The binder covered a largely helical surface of ThiS, a thiamine biosynthesis protein from Actinomyces, along with an adjoining strand and loop residues. This surface mixed acidic, polar and hydrophobic side chains.

Target sequence: MIATFFDYTVEFSKVNQLSEVVSIMAQECPEFTDACLLDQKNLHPSVIVVVDGVVINQTRDSCLSGASSVEFLLQLSGG

Starting antibody Fv: VH: EVQLVESGGGLVQPGGSLRLSCAASGFTIDDNYMHWVRQAPGKGLEWVASIKAYIDLTSYADSVKGRFTISADTSKNTAYLQMNSLRAEDTAVYYCARLLQEGPFSPPRGALDYWGQGTLVTVSS VL: DIQMTQSPSSLSASVGDRVTITCRASQSVSSNLLAWYQQKPGKAPKLLIYSTSTLQSGVPSRFSGSRSGTDFTLTISSLQPEDFATYYCQQNYSASRLTFGQGTKVELK

Folding the sequences together gives this model.
Amino acid sequence: MIATFFDYTVEFSKVNQLSEVVSIMAQECPEFTDACLLDQKNLHPSVIVVVDGVVINQTRDSCLSGASSVEFLLQLSGG
Amino acid sequence: EVQLVESGGGLVQPGGSLRLSCAASGFTIDDNYMHWVRQAPGKGLEWVASIKAYIDLTSYADSVKGRFTISADTSKNTAYLQMNSLRAEDTAVYYCARLLQEGPFSPPRGALDYWGQGTLVTVSS
Amino acid sequence: DIQMTQSPSSLSASVGDRVTITCRASQSVSSNLLAWYQQKPGKAPKLLIYSTSTLQSGVPSRFSGSRSGTDFTLTISSLQPEDFATYYCQQNYSASRLTFGQGTKVELK
Repeated sequence: MIATFFDYTVEFSKVNQLSEVVSIMAQECPEFTDACLLDQKNLHPSVIVVVDGVVINQTRDSCLSGASSVEFLLQLSGG
Repeated sequence: EVQLVESGGGLVQPGGSLRLSCAASGFTIDDNYMHWVRQAPGKGLEWVASIKAYIDLTSYADSVKGRFTISADTSKNTAYLQMNSLRAEDTAVYYCARLLQEGPFSPPRGALDYWGQGTLVTVSS
Repeated sequence: DIQMTQSPSSLSASVGDRVTITCRASQSVSSNLLAWYQQKPGKAPKLLIYSTSTLQSGVPSRFSGSRSGTDFTLTISSLQPEDFATYYCQQNYSASRLTFGQGTKVELK
């Protein structure tokens, strides 16, 4: 599985829960923690999560079994 | 008691290969980041590579990327560094070391709390 | 990656002196994941301080660490004969990637 935040990319295996992916990204990328996490632990609900090119629901779709990629995107400022 | 013991160093010609081993006891390497750090004669410390074996997460210094491969055999509690296409500038004492963590889900402390004794690799014609 | 520059490269001091070694990061870092190591000839490095200022177990209280901006400092409040060694700082931007300073050799007069 490859996890991405902007140009930062981490590749790993044997992880199939969104919470585990978020933990890895937080350990590997402080910018991800600052931009994407509430309380430095929980993914902010406004973060867009894209799994294999498909936007998912963070709560309902927390199991990522079989996924090849996960991308974390910040929402654009729309005013 | 935590111990790390390196082995596999020796004399090798440029272009040759060696495999270093780091046998760990007193903890399980599977959940820990394991690091290789080298020191050329009379020089400072240089980080080489790391692995967290449980999730197959590996990283390499630019100077060794593509030539060195870090791996682990969790059944033997041993980390390995496969060194290929060796060059004279790879001559160094190679240490394995463990990253300090207070628990599997705690943020790592970013420091190497246990080191092996080192194994010497000499790359010379 | 972040590069760490230590100063001085070497120093000589007498027993009882206060010794200060500085490690400067090449860019601003948000974390305080900086460690200090002591290395004696023929031996592996020994962890002294982690997380900028936390003493490793068994390390004498004369060792301390601090930070100001991109400058990290190791202080030995009263140098002892056994403190002759080379000292390295190490920054950790992430758990998987480390960077060492070039070292500071401390010699006793």

Binder residues are marked HC (heavy chain) or LC (light chain) and numbered sequentially along each chain; unmarked residues belong to the target. All complexes were modelled, and the outcomes drawn from them were predictions, not measurements.

## Variant 1

Introduced into the binder, HC I55→V improved the predicted affinity and was carried forward. In CDR-H2, the smaller valine still rested against F12 and I24 and paired with the S13 backbone, although another hydrogen bond to S13 disappeared. HC Y33, HC K52 and HC P104 gained contacts with Q27, suggesting a better overall fit.

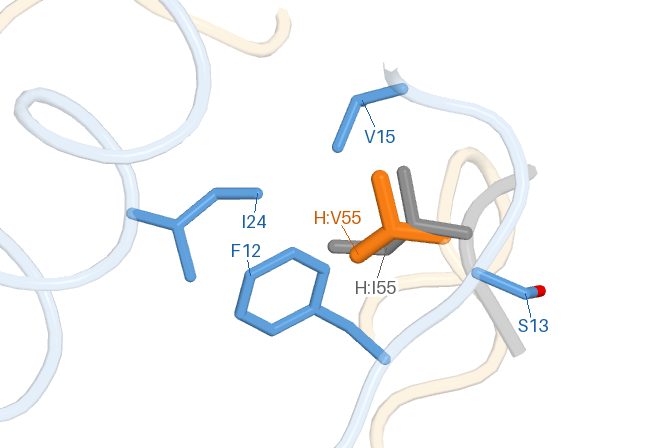
HC I55→V is shown with the old side chain gray, the new one orange, and target F12, S13, V15 and I24 blue. These views use one predicted model apiece and draw its polar contacts as dashes; only those that persist from model to model count as bonds in the text.

## Variant 2

Scoring HC Y33→L suggested poorer binding than for the best design so far. The CDR-H1 tyrosine had both packed against and hydrogen-bonded to Q27 and E28. Leucine, shorter and without a hydroxyl, made no lasting contact.

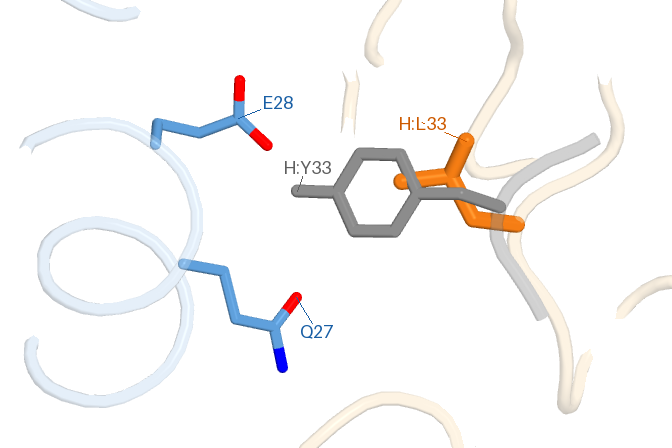
HC Y33→L is shown with target Q27 and E28.

## Variant 3

With HC V55→I/L99→G/F105→Y applied, predicted binding was reduced. In CDR-H3, HC F105 had covered E20, S23 and I24, whereas tyrosine lay against K41, and its neighbours lost backbone hydrogen bonds to Q27. That shift may have contributed, but the variant also undid the favourable valine substitution. Neither residue at HC 99 made steady contact.

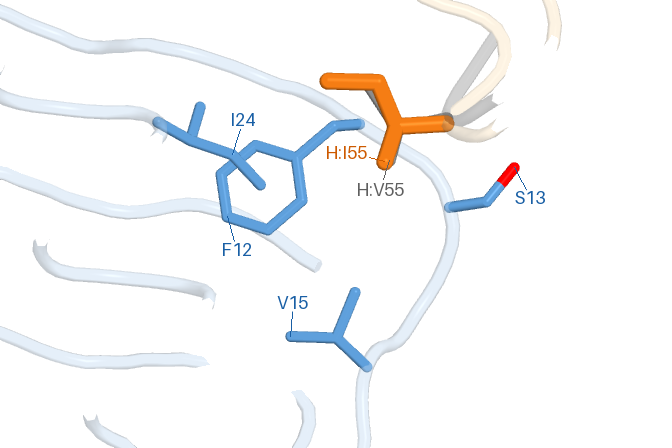
HC V55→I is shown with target F12, S13, V15 and I24.

## Variant 4

The predicted affinity conferred by LC S96→M trailed far behind that of the best design so far. The CDR-L3 serine had donated a hydrogen bond to E28, which methionine's side chain cannot do. The variant could not be placed reliably on the target.

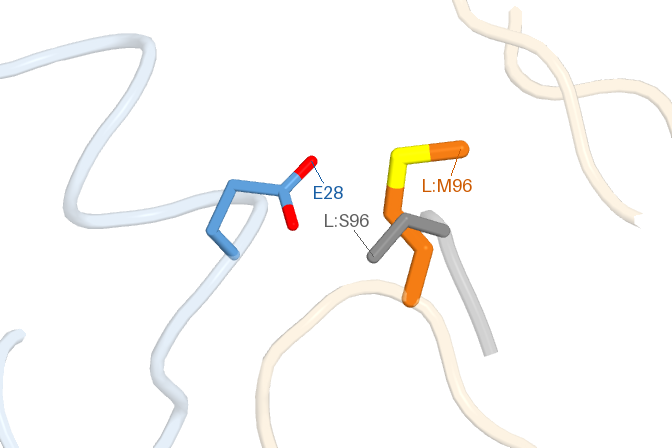
LC S96→M is shown with target E28.

## Variant 5

Introducing HC L57→I/F105→L compromised the computed affinity. Isoleucine exchanged V10 for F12 while keeping E28. Leucine made a backbone hydrogen bond to S23 but lost the ring's packing against E20, S23 and I24, a plausible cost that was not tested alone.

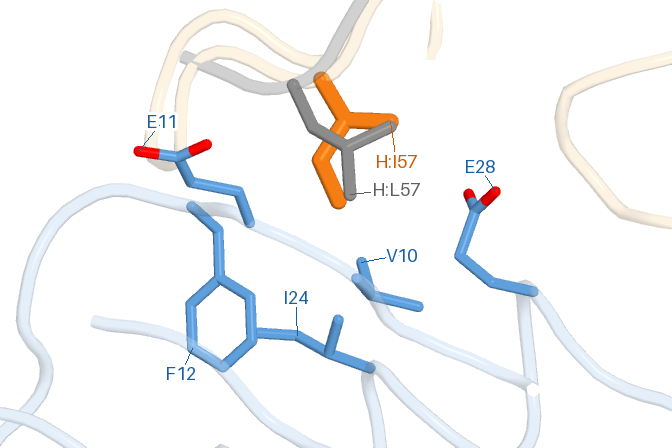
HC L57→I is shown with target V10, F12 and E28.

## Variant 6

Scoring HC Y33→I/K52→I/R109→L predicted much poorer binding. No dependable pose emerged. The first two substitutions removed side chains that hydrogen-bonded to Q27 and, for the tyrosine, E28, probably leaving those polar groups poorly matched. HC R109 had made no stable contact.

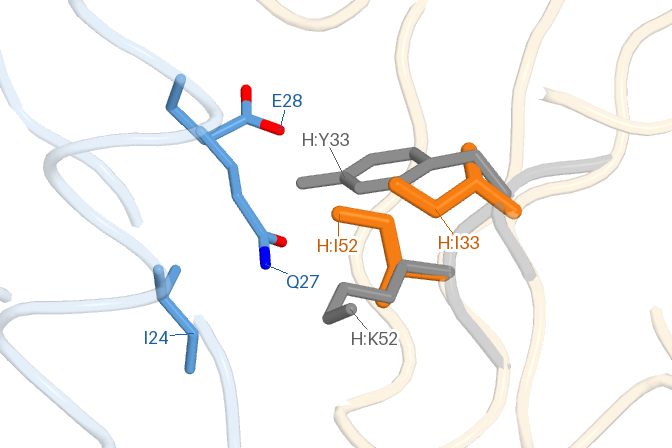
HC Y33→I/K52→I is overlaid on the earlier pose beside target I24, Q27 and E28.

## Variant 7

With HC S106→T/LC N92→Q applied, modelled binding was enhanced, and both substitutions were kept. Threonine preserved the backbone hydrogen bond to Q27, and neither residue at LC 92 engaged the target steadily. The contacts did not explain the gain.

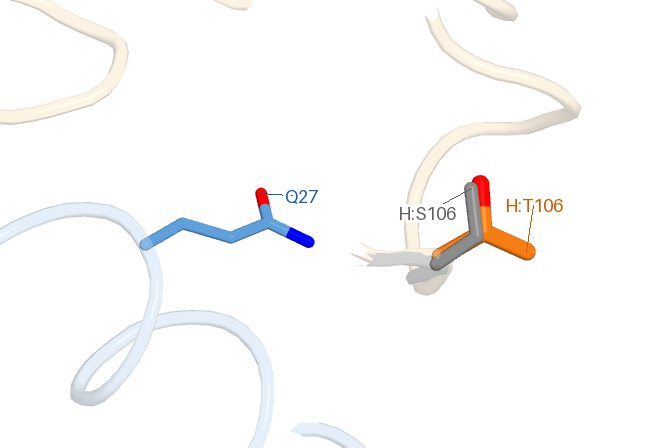
HC S106→T is shown with target Q27.

## Variant 8

The expected affinity conferred by HC K52→N/HC L57→I/LC V29→I exceeded that of the best design so far, and all three were retained. Asparagine gave up lysine's hydrogen bond to Q27 and only grazed I24, but new bonds from HC Q101 to Q27 and HC D56 to S13 may have compensated. HC I57 kept leucine's packing against V10, F12 and E28, while LC 29 remained without steady contact.

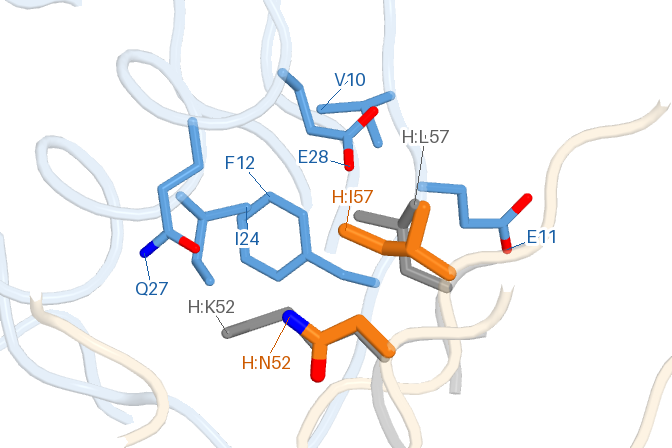
HC K52→N/L57→I is shown with target V10, F12, I24, Q27 and E28.

## Variant 9

Introduced together, HC Y33→E/HC Y54→V/LC S94→T severely compromised the predicted affinity. The pose was uncertain. Glutamate in place of tyrosine would put a negative charge near E28, a likely repulsion. The other positions could also have mattered, as HC Y54 had brushed S13 and K14 and LC S94 had lain against E28.

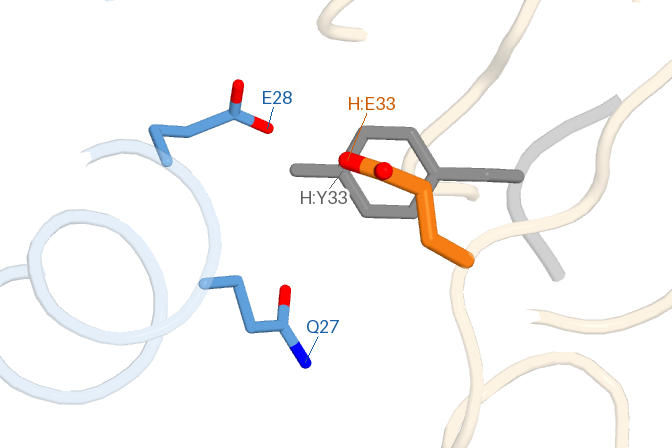
HC Y33→E is shown with target Q27 and E28.

## Variant 10

Scoring LC S96→R predicted far poorer binding. Arginine replaced serine's hydrogen bond to E28 with packing and a salt bridge, while HC Q101 lost its bond to Q27. As with methionine, the site apparently disfavoured a long side chain, even one of complementary charge.

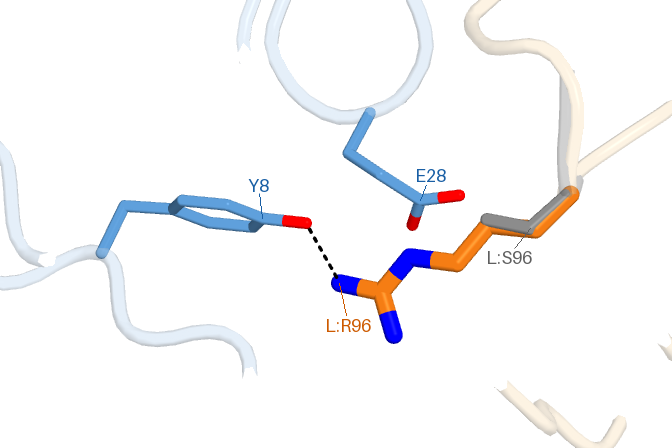
LC S96→R is shown with target Y8 and E28.

## Variant 11

With HC P104→I/HC T106→S/LC S94→K applied, predicted binding was enhanced, and the set was carried forward. Isoleucine kept a backbone hydrogen bond to Q27, the restored serine formed another, and lysine maintained packing against E28. Further hydrogen bonds linked HC Y33 to Q27, HC V55 to S13 and LC S96 to E28. Together these may have outweighed the loss of the HC Q101 bond and of packing against V10 and V15.

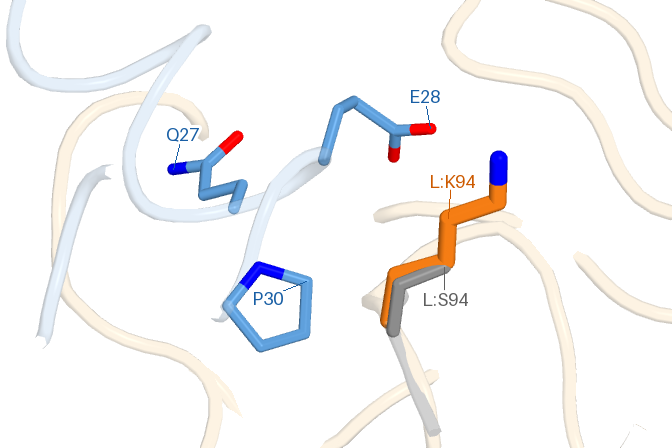
LC S94→K is shown with target Q27, E28 and P30.

## Variant 12

The computed affinity conferred by HC Y33→P/HC P108→G/LC A95→S fell far below that of the best design so far. Proline retained none of the tyrosine's contacts, and glycine scarcely reached Q27. LC 95 stopped packing against Q27 and moved its backbone pairing to E28. All three changes thus appeared to loosen the hold on Q27.

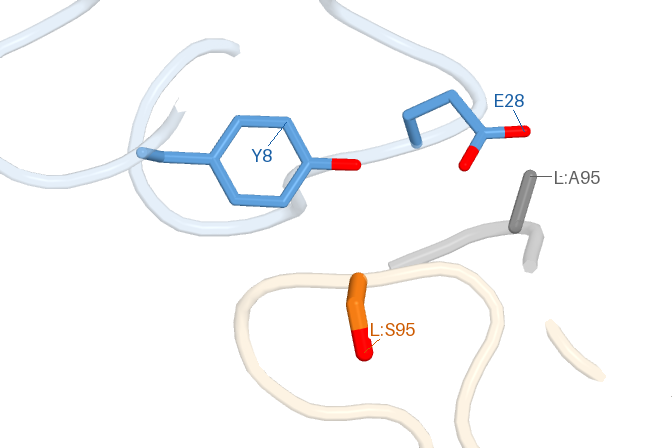
LC A95→S is shown with target Y8 and E28, with the old binder overlaid on the new pose.

## Variant 13

Introducing HC Y33→R/LC S96→G greatly compromised the modelled affinity. Arginine formed a salt bridge with E28 but did not replace the bond to Q27, and glycine lost serine's hydrogen bonds to E28. Some CDR-H2 bonds to S13 also disappeared. Charge pairing again seemed a poor substitute for neutral hydrogen-bond donors.

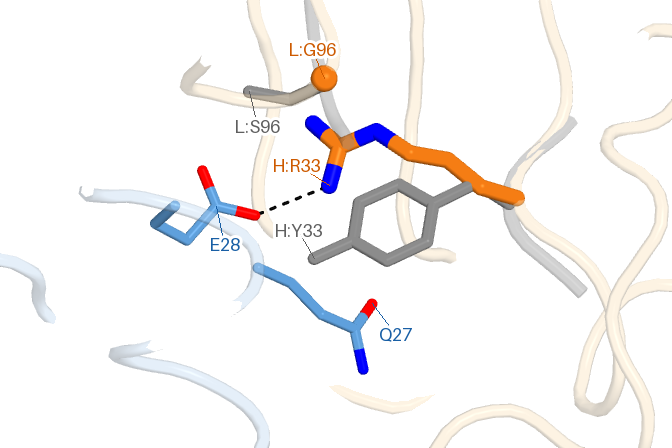
HC Y33→R/LC S96→G is shown with target Q27 and E28.

## Variant 14

Scoring HC P107→Q/LC S30→R/LC K94→Y predicted much poorer binding. Glutamine only skimmed the helix, the CDR-L1 arginine turned a hydrogen bond to D34 into a salt bridge, and tyrosine covered E28 and P30. However, HC P108 lost its packing against Q27 and LC S96 its backbone bond to E28, suggesting that the added bulk disturbed the central contacts.

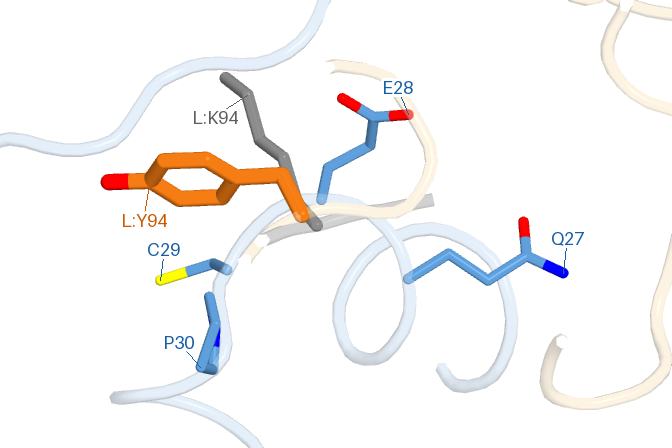
LC K94→Y is shown with target Q27, E28, C29 and P30.

## Variant 15

With HC Y33→L/LC S30→D/LC A95→S applied, expected binding was sharply reduced. No reliable pose was found. The leucine had already been unfavourable alone, aspartate may have repelled D34, and serine replaced an alanine that had nestled against Q27.

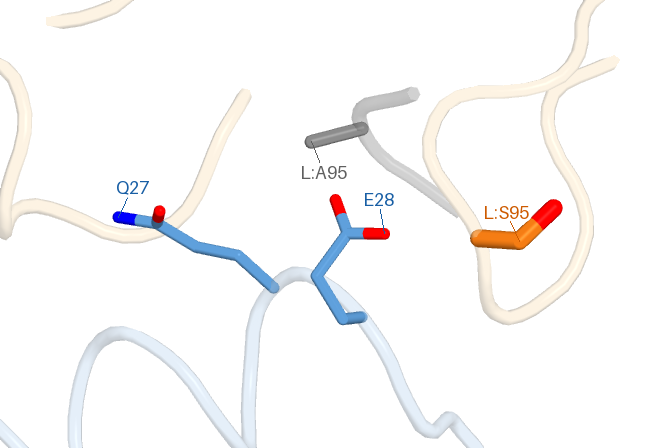
LC A95→S is overlaid on the earlier pose beside target Q27 and E28.

## Variant 16

The predicted affinity conferred by HC Y33→V/HC F105→M/LC S30→R trailed that of the best design so far. Methionine preserved phenylalanine's contacts, and arginine formed salt bridges with E31 and D34. Valine merely grazed Q27, making the lost tyrosine interactions the likeliest cause.

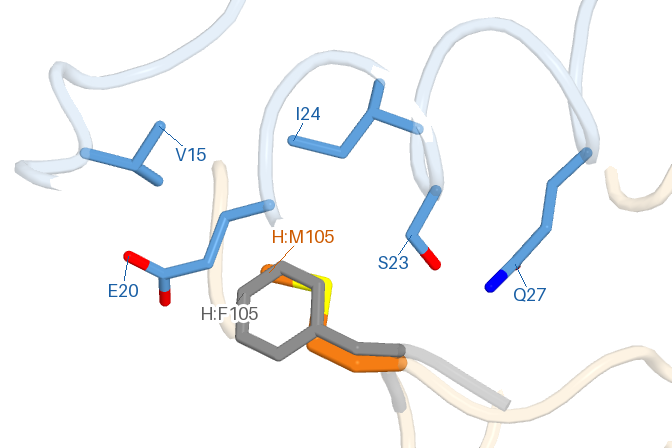
HC F105→M is shown with target E20, S23 and I24.

## The resulting design

Variant 11 was the best overall, with predicted binding far better than at the start. It differed from the starting Fv by HC K52→N/I55→V/L57→I/P104→I and LC V29→I/N92→Q/S94→K, and its interface was modelled with confidence.

Final sequence: VH: EVQLVESGGGLVQPGGSLRLSCAASGFTIDDNYMHWVRQAPGKGLEWVASINAYVDITSYADSVKGRFTISADTSKNTAYLQMNSLRAEDTAVYYCARLLQEGIFSPPRGALDYWGQGTLVTVSS VL: DIQMTQSPSSLSASVGDRVTITCRASQSISSNLLAWYQQKPGKAPKLLIYSTSTLQSGVPSRFSGSRSGTDFTLTISSLQPEDFATYYCQQQYKASRLTFGQGTKVELK

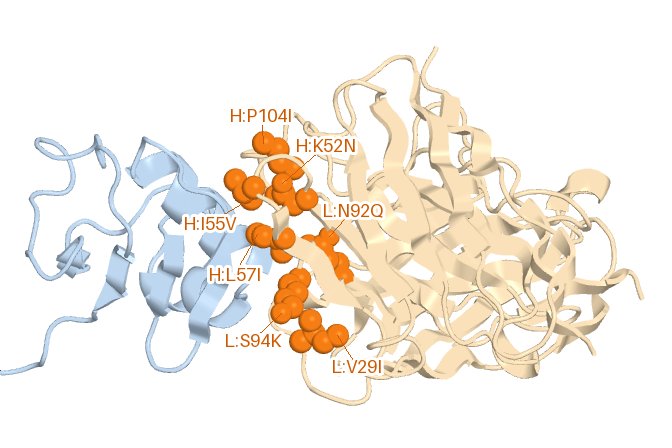
The final complex is shown with the target pale blue, the binder pale orange, and side chains differing from the start as orange spheres.

The predictions favoured a binder that surrounded target Q27 and E28 with neutral hydrogen-bonding groups: tyrosine at HC 33, serine at LC 96, and the backbones of CDR-H3 and CDR-L3. Around this centre they favoured hydrophobic packing, with a compact valine at HC 55 against F12 and I24. The best design also placed HC F105 along the helix and HC P108 and LC A95 against Q27, although these positions were only varied in combination. Hydrogen bonds from HC D56 to S13 and LC S30 to D34 held the edges.

The changes to avoid were replacements of HC Y33 or LC S96, which accompanied poorer predicted binding every time, and probably acidic side chains facing E28 or D34. Positive charge alone was not enough on this acidic surface: lysine was accommodated at LC 94, but no variant with a new arginine salt bridge improved the prediction.